# Reading a nanobody interface on a D-alanyl carrier protein

The surface our binder covers on the D-alanyl carrier protein from Eubacteriales is built from helices and their adjoining loops. It mixes exposed hydrophobic side chains with polar and charged ones. The binder is a nanobody of 120 residues, with three variable loops, CDR1 to CDR3, on a supporting framework. All structures and binding effects described here are predicted by computation, and none is measured in a laboratory.

Target sequence: MEEQIIAMLGDICGADPGEIQPDTALFDEGILDSFGLVQLIVALEEAFGVALDPAELERAQMATPDAIAATVRAAQG

Starting nanobody: QVQLQESGGGLVQAGGSLRLSCAASGSSISDHIMGWYRQAPGKQRELLASISPEGSTFYADSVKDRFTISRDNAKNTVYLQINSLKPEDTAVYYCNSLEEGGYYPFSVYWGQGTQVTVSS

Folding the sequences together gives this model.
């Protein structure tokens, strides 16, 4: 899951996936911005069959690939 | 605070086209990410298209090449051109506005929706 999320981030944000670690601070390092986050939510919903609401997602839930993976797993139920 | 009102829906024959409008009031949407969604009865709401403040666009694969999102910041309005309509496109169409206020989550504003019905 985490490796897929890192690949998605590389594609959406134009970042080198080799520079993204599971604990990389995506917002603070400027890798993920608001429009990238919207695209990432759509990609995650499609890939993992989940529903993610941007009005309910906190920064900490999306701040690292590990946090994103945990958020997706929680939404999978 | 932003209020959104969709218009331009209606009944159309398969193969037809509509232009949906989303008029914003209360505040400027020039710094907002704008999106168009739809929800058919018994289905989850799905994102169709999104447009950044800078004009970058994103489209769901299901509507790519048939739908076009645009914005007119001077009129505080977002549009969705929907072409080659199919009965499967029948839904309530919503626009939304995402405002990043320095804190997550987003401040999200939704319109009331406009019905699009495509007959065979």
């Amino acid at each position: 899951m985490e490796e897929q999320i890192i690949a998605m981030l590389g594609d959406i944000c134009g970042a080198d996936p080799g520079e993204i670690q599971p604990d990389t601070a995506l917002f603070d390092e400027g890798i993920l911005d608001s429009f990238g986050l919207v695209q990432l939510i759509v990609a995650l919903e499609e890939a993992f069959g989940v529903a993610l609401d941007p009005a309910e997602l906190e920064r900490a839930q999306m701040a690292t690939p590990d946090a994103i993976a945990a958020t997706v797993r929680a939404a999978q139920g | 605070q932003v209020q959104l009102q969709e218009s331009g829906g209606g009944l159309v024959q398969a193969g037809g086209s509509l232009r949906l409008s989303c008029a914003a009031s209360g505040s400027s949407i020039s710094d907002h990410i704008m999106g168009w969604y739809r929800q058919a009865p018994g289905k989850q709401r799905e994102l169709l298209a999104s447009i950044s403040p800078e004009g970058s666009t994103f489209y769901a694969d299901s509507v790519k090449d048939r739908f076009t999102i645009s914005r007119d910041n001077a009129k505080n309005t977002v549009y969705l051109q929907i072409n080659s309509l199919k009965p499967e496109d029948t839904a309530v169409y919503y626009c939304n506005s995402l405002e990043e206020g320095g804190y997550y989550p987003f401040s999200v504003y939704w319109g009331q929706g406009t019905q699009v019905t495509v007959s065979s």

Numbering runs sequentially along each chain and follows no antibody scheme. Changes are always in the binder, and each variant is compared with the working design, the best one so far.

At the start, Ile33 in CDR1 rests against the target's Ser34, Phe35 and Val38. In CDR2, Ser52 and Ser56 meet the target's Phe35, while Phe58 lies on its Gln39 and Val42. Framework Leu47 also reaches that valine. CDR3 covers the target's Ser34, Leu37 and the stretch from Pro54 to Arg59.

## 1. Changes in CDR2 and CDR3

Ser52→Asn + Thr57→Ala + Phe106→Ser comes out about level with the starting design in the prediction. Asn52 still contacts the target's Phe35, and position 57 still only grazes it, though the binder's Ser56 lets go. Ser106 gives up the phenylalanine's packing on target Ser34, Leu37 and Pro54. Meanwhile the binder's Tyr103 settles against target Phe27 and Asp33 and forms a backbone hydrogen bond with Ser34, which may compensate. The starting design remains the working design.

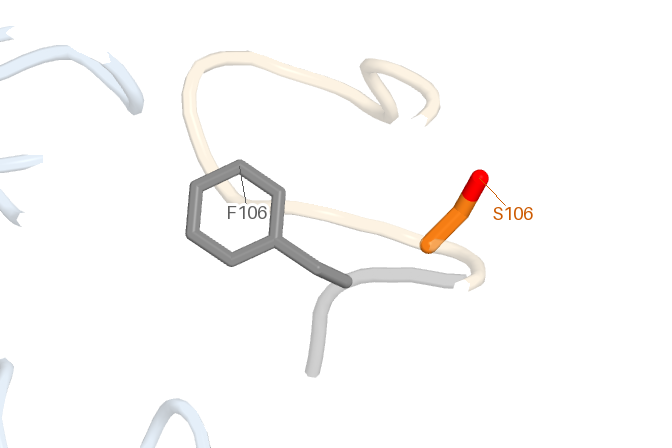
Phe106→Ser with the old binder laid onto the new pose, the old side chain gray and the new one orange; target residues, blue in these close-ups, are too distant to be drawn here. The close-ups each come from a single predicted structure, whose polar contacts are dashed; the description keeps to bonds found in a majority of the models.

## 2. An acid at position 105

Pro105→Asp underperforms in silico and is not kept. The CDR3 proline packs against the target's Ala55 and Glu56, whereas the variant has no reliable binding pose. Aspartate removes a ring that restrains the backbone and brings negative charge toward a glutamate, and either could contribute.

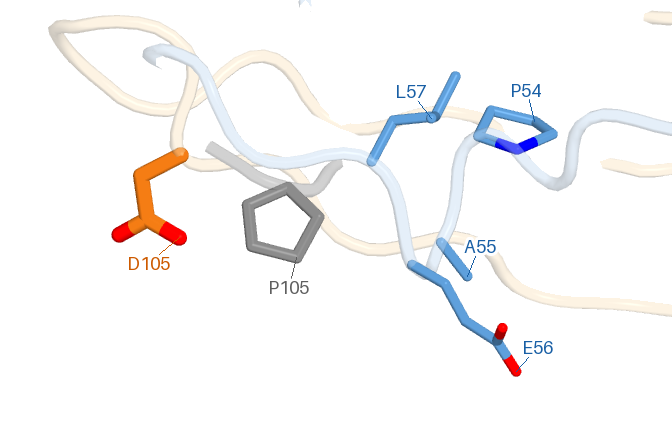
Pro105→Asp laid onto the earlier design's pose, with target Pro54, Ala55, Glu56 and Leu57.

## 3. Positions 52, 100 and 108

With Ser52→Gly + Glu100→Met + Val108→Tyr, the variant falls far behind in the prediction. In the working design, Ser52 touches target Phe35, Glu100 hydrogen-bonds to target Ser34, and Val108 sits on target Ala55. Methionine is a poor substitute for a hydrogen-bonding carboxylate, and tyrosine needs much more room than valine. With no trustworthy pose, we cannot single out a cause, and all three are dropped.

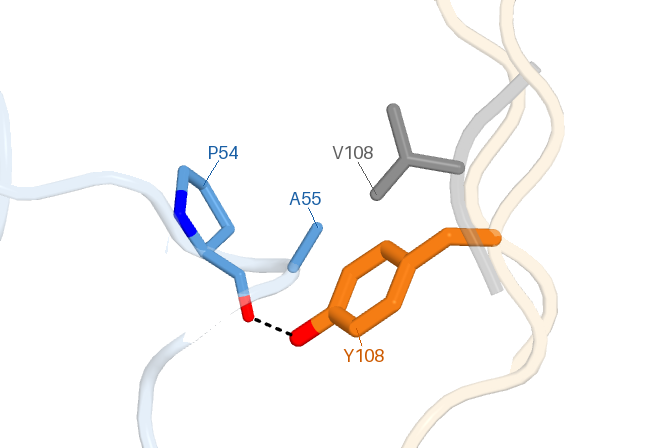
Val108→Tyr beside target Pro54 and Ala55.

## 4. Changes in CDR1 and CDR2

Ile33→Tyr + Ile51→Leu + Phe58→Tyr underperforms by a wide margin in silico and is set aside. The model cannot place this variant with confidence. Ile51 only brushes the target's Phe35, while Phe58 lies on its Gln39 and Val42. Ile33 fits against target Ser34, Phe35 and Val38, where a large ring might crowd the helix, but this combination does not isolate that effect.

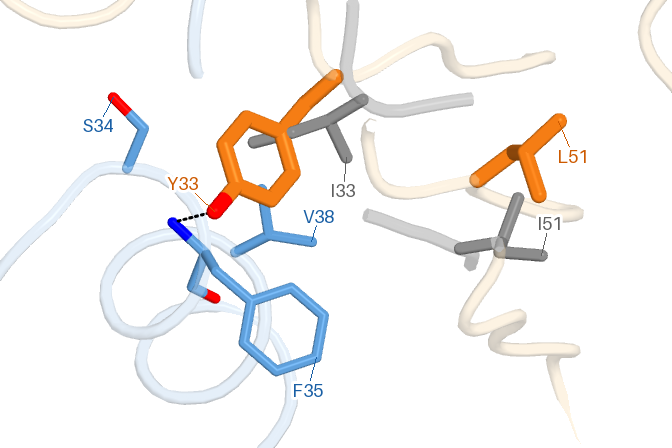
Ile33→Tyr and Ile51→Leu near target Ser34, Phe35 and Val38.

## 5. An acid at position 58

Phe58→Asp comes out far behind in the prediction, so phenylalanine stays. Its ring covers the target's Gln39 and Val42, and without it no dependable pose emerges. A short, charged side chain probably cannot replace that broad surface, and burying a carboxylate beside valine would be costly.

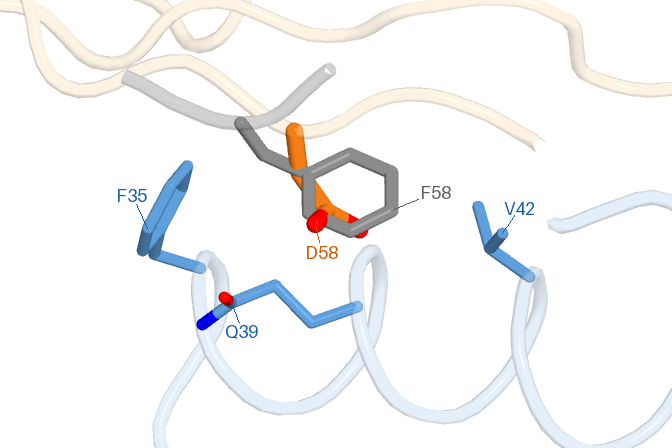
Phe58→Asp with target Phe35, Gln39 and Val42.

## 6. Leucine at position 52

In silico, Ser52→Leu underperforms badly and is discarded. Serine lies against the target's Phe35, but the leucine variant has no convincing pose. Although leucine usually suits an aromatic neighbor, this site may be too confined or polar for it. Asparagine, similar in shape but polar, is accommodated in variant 1, so size alone is an unlikely explanation.

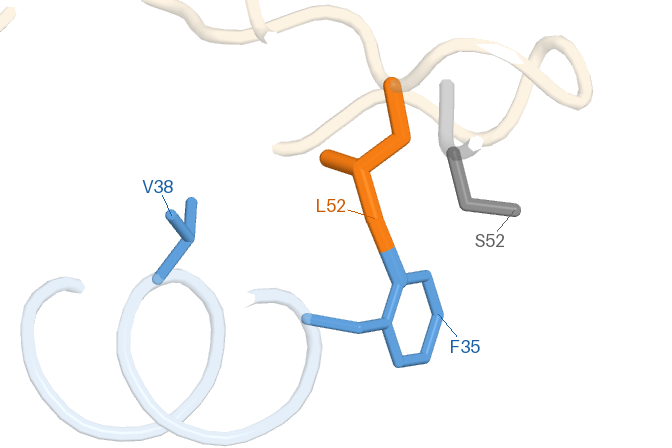
Ser52→Leu beside target Phe35 and Val38.

## 7. Changes in CDR1 and CDR3

The prediction puts Ile33→Phe + Glu100→Asn + Tyr104→Asp far behind the working design, and none is retained. The binding pose becomes uncertain. A ring again replaces Ile33 against the target helix, and the side chain that hydrogen-bonds to target Ser34 becomes shorter and neutral. Tyr104, which packs on target Glu58 and Arg59, gives way to an acid. Any of these could matter.

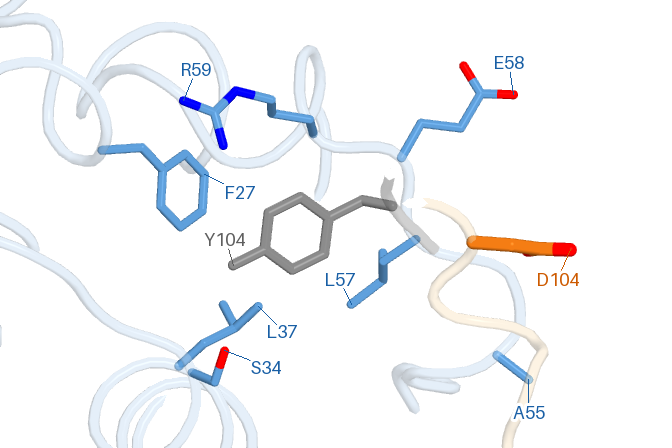
Tyr104→Asp laid onto the earlier design's pose, with target residues including Leu57, Glu58 and Arg59.

## 8. Three aliphatic side chains

Ser52→Val + Ser56→Leu + Pro105→Leu comes out behind in the prediction and is not carried forward. Both serines originally touch the target's Phe35, and the proline meets its Ala55 and Glu56. The variant yields no reliable pose to inspect. Hydrophobic surface helps only where its shape fits, and added bulk or a looser CDR3 could be responsible here.

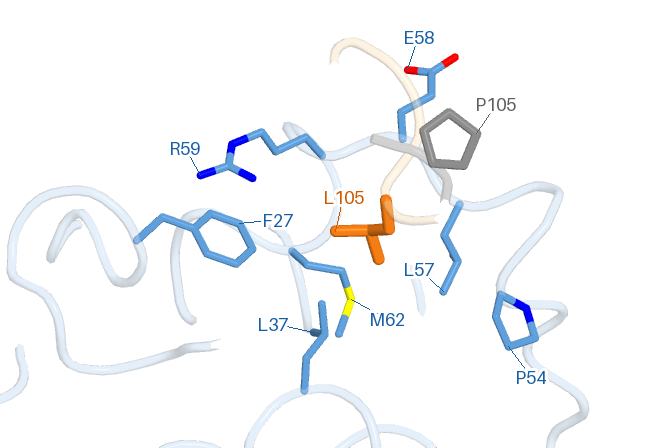
Pro105→Leu among target residues including Pro54, Leu57, Glu58 and Arg59.

## 9. Arginine at position 56

Ser56→Arg outperforms the working design in silico and takes its place. Like serine, arginine packs on the target's Phe35, but it also reaches target Asp33 to form a salt bridge. Its long stem can lie along a ring while its charged tip meets an acid. This pairing probably accounts for the gain, despite the binder's Tyr104 losing contact with target Glu58.

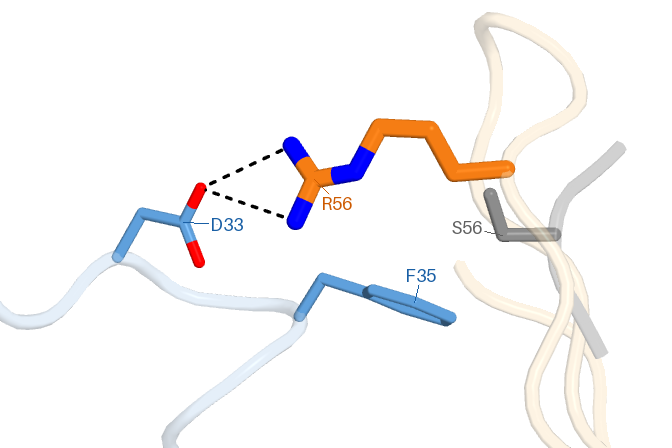
Ser56→Arg with target Asp33 and Phe35.

## 10. Positions 56, 100 and 104

Arg56→Ser + Glu100→Asp + Tyr104→Gly underperforms in silico, leaving the working design unchanged. Ser56 loses the bridge to target Asp33 and now only skims Phe35. Asp100 keeps the hydrogen bond to target Ser34 and adds a salt bridge to target Arg59. Position 104 makes only glancing contact before and after, and the binder's Phe106 leaves target Ser34. Undoing the previous gain is a plausible cause, though the other changes are not tested separately.

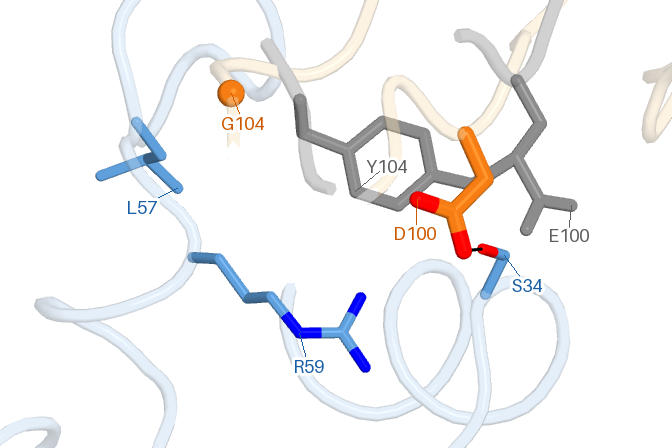
Glu100→Asp and Tyr104→Gly near target Ser34, Leu57 and Arg59.

## 11. Three consecutive CDR3 residues

Tyr104→Gly + Pro105→Thr + Phe106→Tyr comes out ahead in the prediction and becomes the working design. Where Tyr104 just brushes target Leu57, Gly104 makes a backbone-to-backbone hydrogen bond with target Arg59. Thr105 gives up proline's packing on target Ala55, Glu56 and Glu58. Tyr106 stays on target Leu37 and Pro54, but loses Ser34, Val38 and a backbone bond to Pro54. The binder's Ile33 also leaves Val38.

Losing contacts therefore need not mean weaker predicted binding. The loop may fit better in its new arrangement, and the credit belongs to the three changes together.

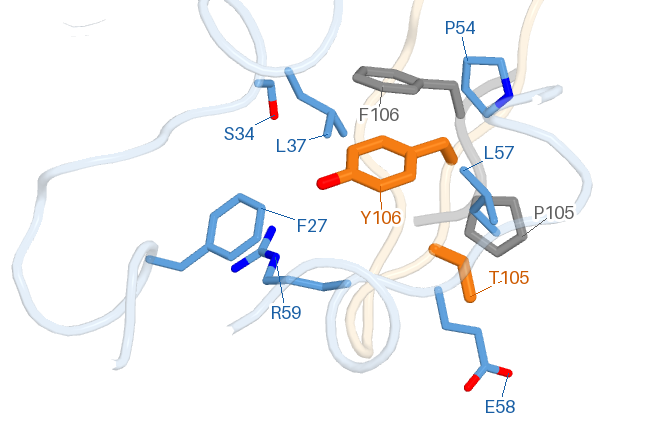
Phe106→Tyr and Pro105→Thr with target residues including Leu37, Pro54, Leu57 and Arg59.

## 12. Tyrosine at position 58

Phe58→Tyr makes essentially no difference in silico and is not adopted. Phenylalanine here packs on the target's Gln39, and tyrosine keeps that contact while also touching target Phe35. The shared ring seems to do the work, with the hydroxyl simply tolerated.

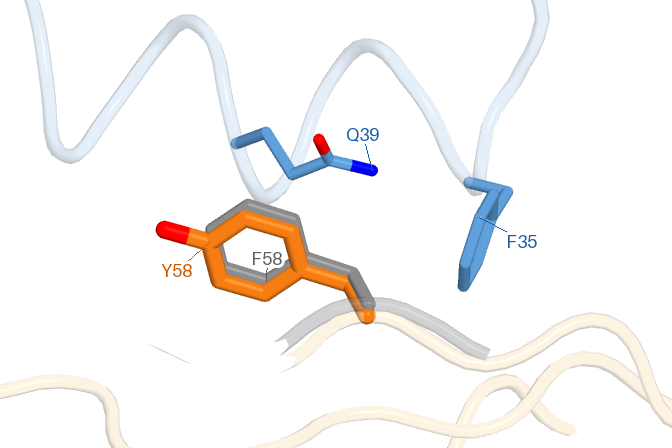
Phe58→Tyr beside target Phe35 and Gln39.

## 13. Arginine at position 106

Tyr106→Arg lands far behind in the prediction, so tyrosine stays. Arginine preserves the packing on target Leu37 and Pro54 and even adds hydrogen bonds to the backbone of target Pro54 and Leu57. However, the binder's Gly104 loses its backbone bond to target Arg59. That loss, or a positive charge on a hydrophobic patch near Arg59, may outweigh the new bonds.

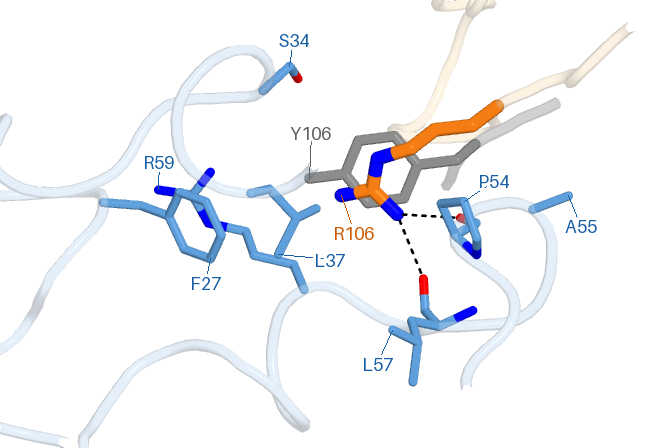
Tyr106→Arg among target residues including Leu37, Pro54, Leu57 and Arg59.

## 14. Valine at position 33

Ile33→Val outperforms the working design in silico and is carried forward. Valine, smaller by one carbon, keeps the packing on target Ser34 and Phe35, and the binder's Leu98 now reaches Ser34 too. The trim may let the surfaces settle closer together.

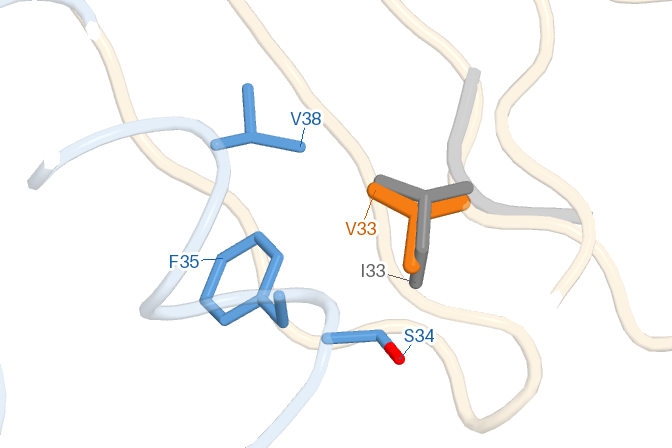
Ile33→Val with target Ser34, Phe35 and Val38.

## 15. Positions 50, 51 and 105

For Ser50→Tyr + Ile51→Met + Thr105→Phe, the result is severe underperformance in silico, and all three are dropped. Ser50 and Ile51 only graze the target's Phe35, as Thr105 does its Leu57. Light contact does not guarantee room for a ring. Crowding is possible, but the variant's pose is too uncertain to show it.

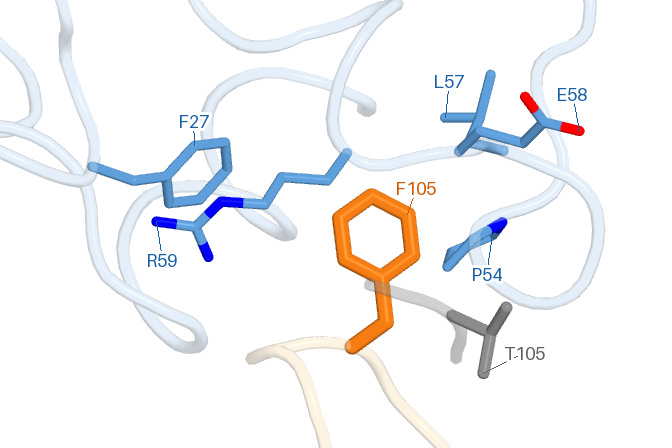
Thr105→Phe near target Phe27, Pro54, Leu57, Glu58 and Arg59.

## 16. Serine at position 104

Gly104→Ser comes out far behind in the prediction, and glycine is retained. The backbone bond to the target's Arg59 survives, but the binder's Glu100 loses the salt bridge it makes to that arginine in the working design. The earlier loop carries tyrosine here, so the need for glycine may be specific to the remodeled CDR3, where even a small side chain could disturb the geometry.

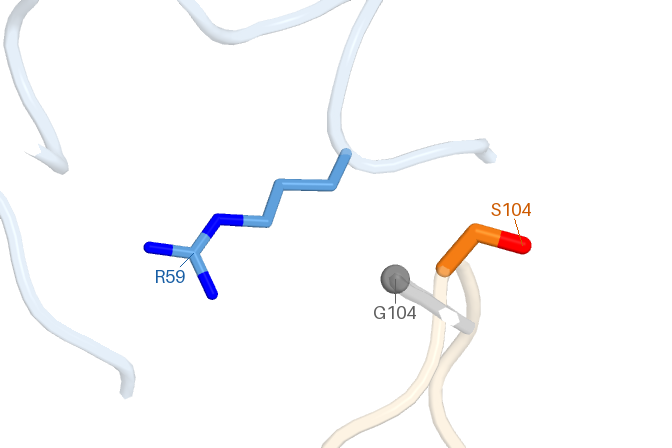
Gly104→Ser beside target Arg59.

## 17. A change in each CDR

Val33→Ile + Ser52→Val + Gly104→Ser underperforms heavily in silico and is discarded. No dependable pose remains to preserve the packing of positions 33 and 52 on target Phe35, or the backbone bond from 104 to target Arg59. Ile33 and Ser104 each fare worse than the current residues in single comparisons, so this result says little about Val52.

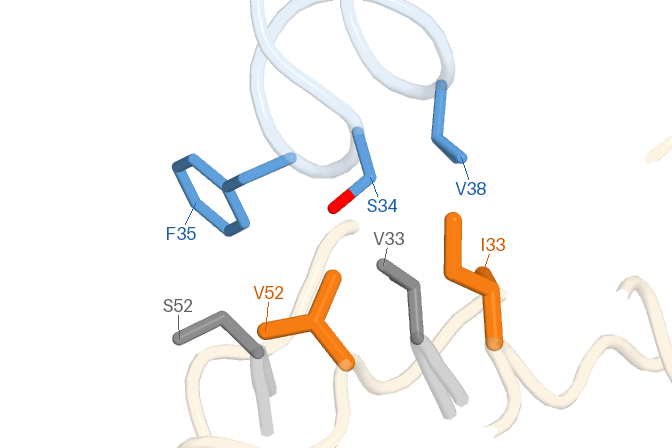
Val33→Ile and Ser52→Val with target Ser34, Phe35 and Val38.

## 18. Positions 58, 99 and 101

Phe58→Tyr + Glu99→Tyr + Gly101→Thr comes out ahead in the prediction and becomes the working design. Position 58 packs on target Phe35 and Gln39 with either ring, while positions 99 and 101 have no lasting target contact before or after. The binder's Tyr106 gains packing on target Arg59, but Leu98 leaves target Ser34 and Glu100 loses its hydrogen bond there.

These contacts do not clearly explain the gain. Since Tyr58 alone is neutral in variant 12, an indirect effect on CDR3 shape is plausible, though not isolated.

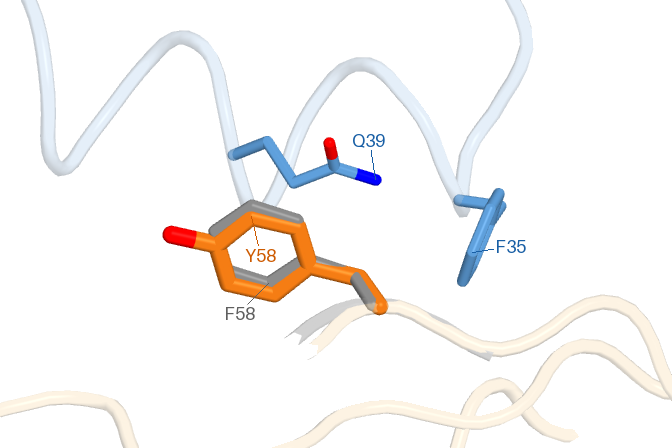
Phe58→Tyr against target Phe35 and Gln39.

## 19. Isoleucine at position 58

The prediction leaves Tyr58→Ile far behind, and tyrosine stays. Isoleucine keeps target Phe35 and Gln39 and adds Val42, but the binder shifts. The salt bridges from Arg56 to target Asp33 and from Glu100 to target Arg59 disappear, as does Gly104's backbone bond.

New links, from binder Arg45 to target Asp53 and from binder Tyr103 to target Arg59, apparently fail to compensate. Binder Asp61 also approaches the like-charged target Glu46. The flat ring at 58 probably helps set the whole binder's orientation.

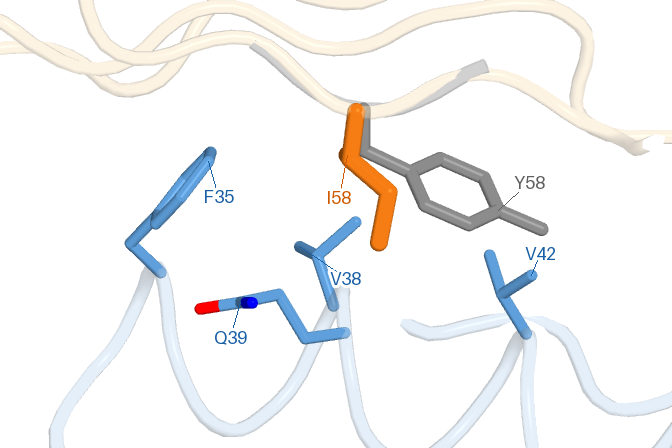
Tyr58→Ile with the old binder laid onto the new pose, showing target Phe35, Val38, Gln39 and Val42.

## The resulting design

Variant 18 is the best overall, far ahead of the start in the prediction and with a confidently modeled interface. It carries Ile33→Val + Ser56→Arg + Phe58→Tyr + Glu99→Tyr + Gly101→Thr + Tyr104→Gly + Pro105→Thr + Phe106→Tyr.

Final nanobody: QVQLQESGGGLVQAGGSLRLSCAASGSSISDHVMGWYRQAPGKQRELLASISPEGRTYYADSVKDRFTISRDNAKNTVYLQINSLKPEDTAVYYCNSLYETGYGTYSVYWGQGTQVTVSS

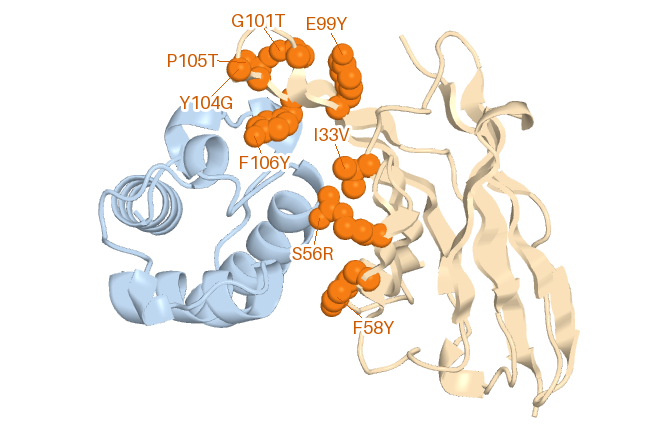
The whole final complex, with the target pale blue, the binder pale orange and side chains that differ from the start as orange spheres.

## What this target wants from a binder

Around the target's Phe35, the predictions favor a close fit from binder Val33, a small polar residue such as Ser52, and an aromatic ring at 58, either phenylalanine or tyrosine, that also covers target Gln39. Arg56 both lies on Phe35 and pairs with target Asp33, while framework Leu47 covers target Val42.

Around the target's Arg59, they favor an acid at binder position 100, glycine at 104 for close backbone pairing, and tyrosine at 106, which also covers target Leu37. Binder Leu98 and Val108 supply hydrophobic packing on target Pro54, with Val108 reaching Ala55 as well.

The predictions argue against leucine at binder position 52, aspartate or isoleucine at 58, aspartate at 105, arginine at 106, and serine at 104 in the remodeled loop. Rings at 33, 50, 105 and 108 are suspect, but appear only in combinations. Overall, they favor compact packing that preserves the salt bridges to target Asp33 and Arg59 and the backbone bond to Arg59, even over changes that offer new contacts elsewhere.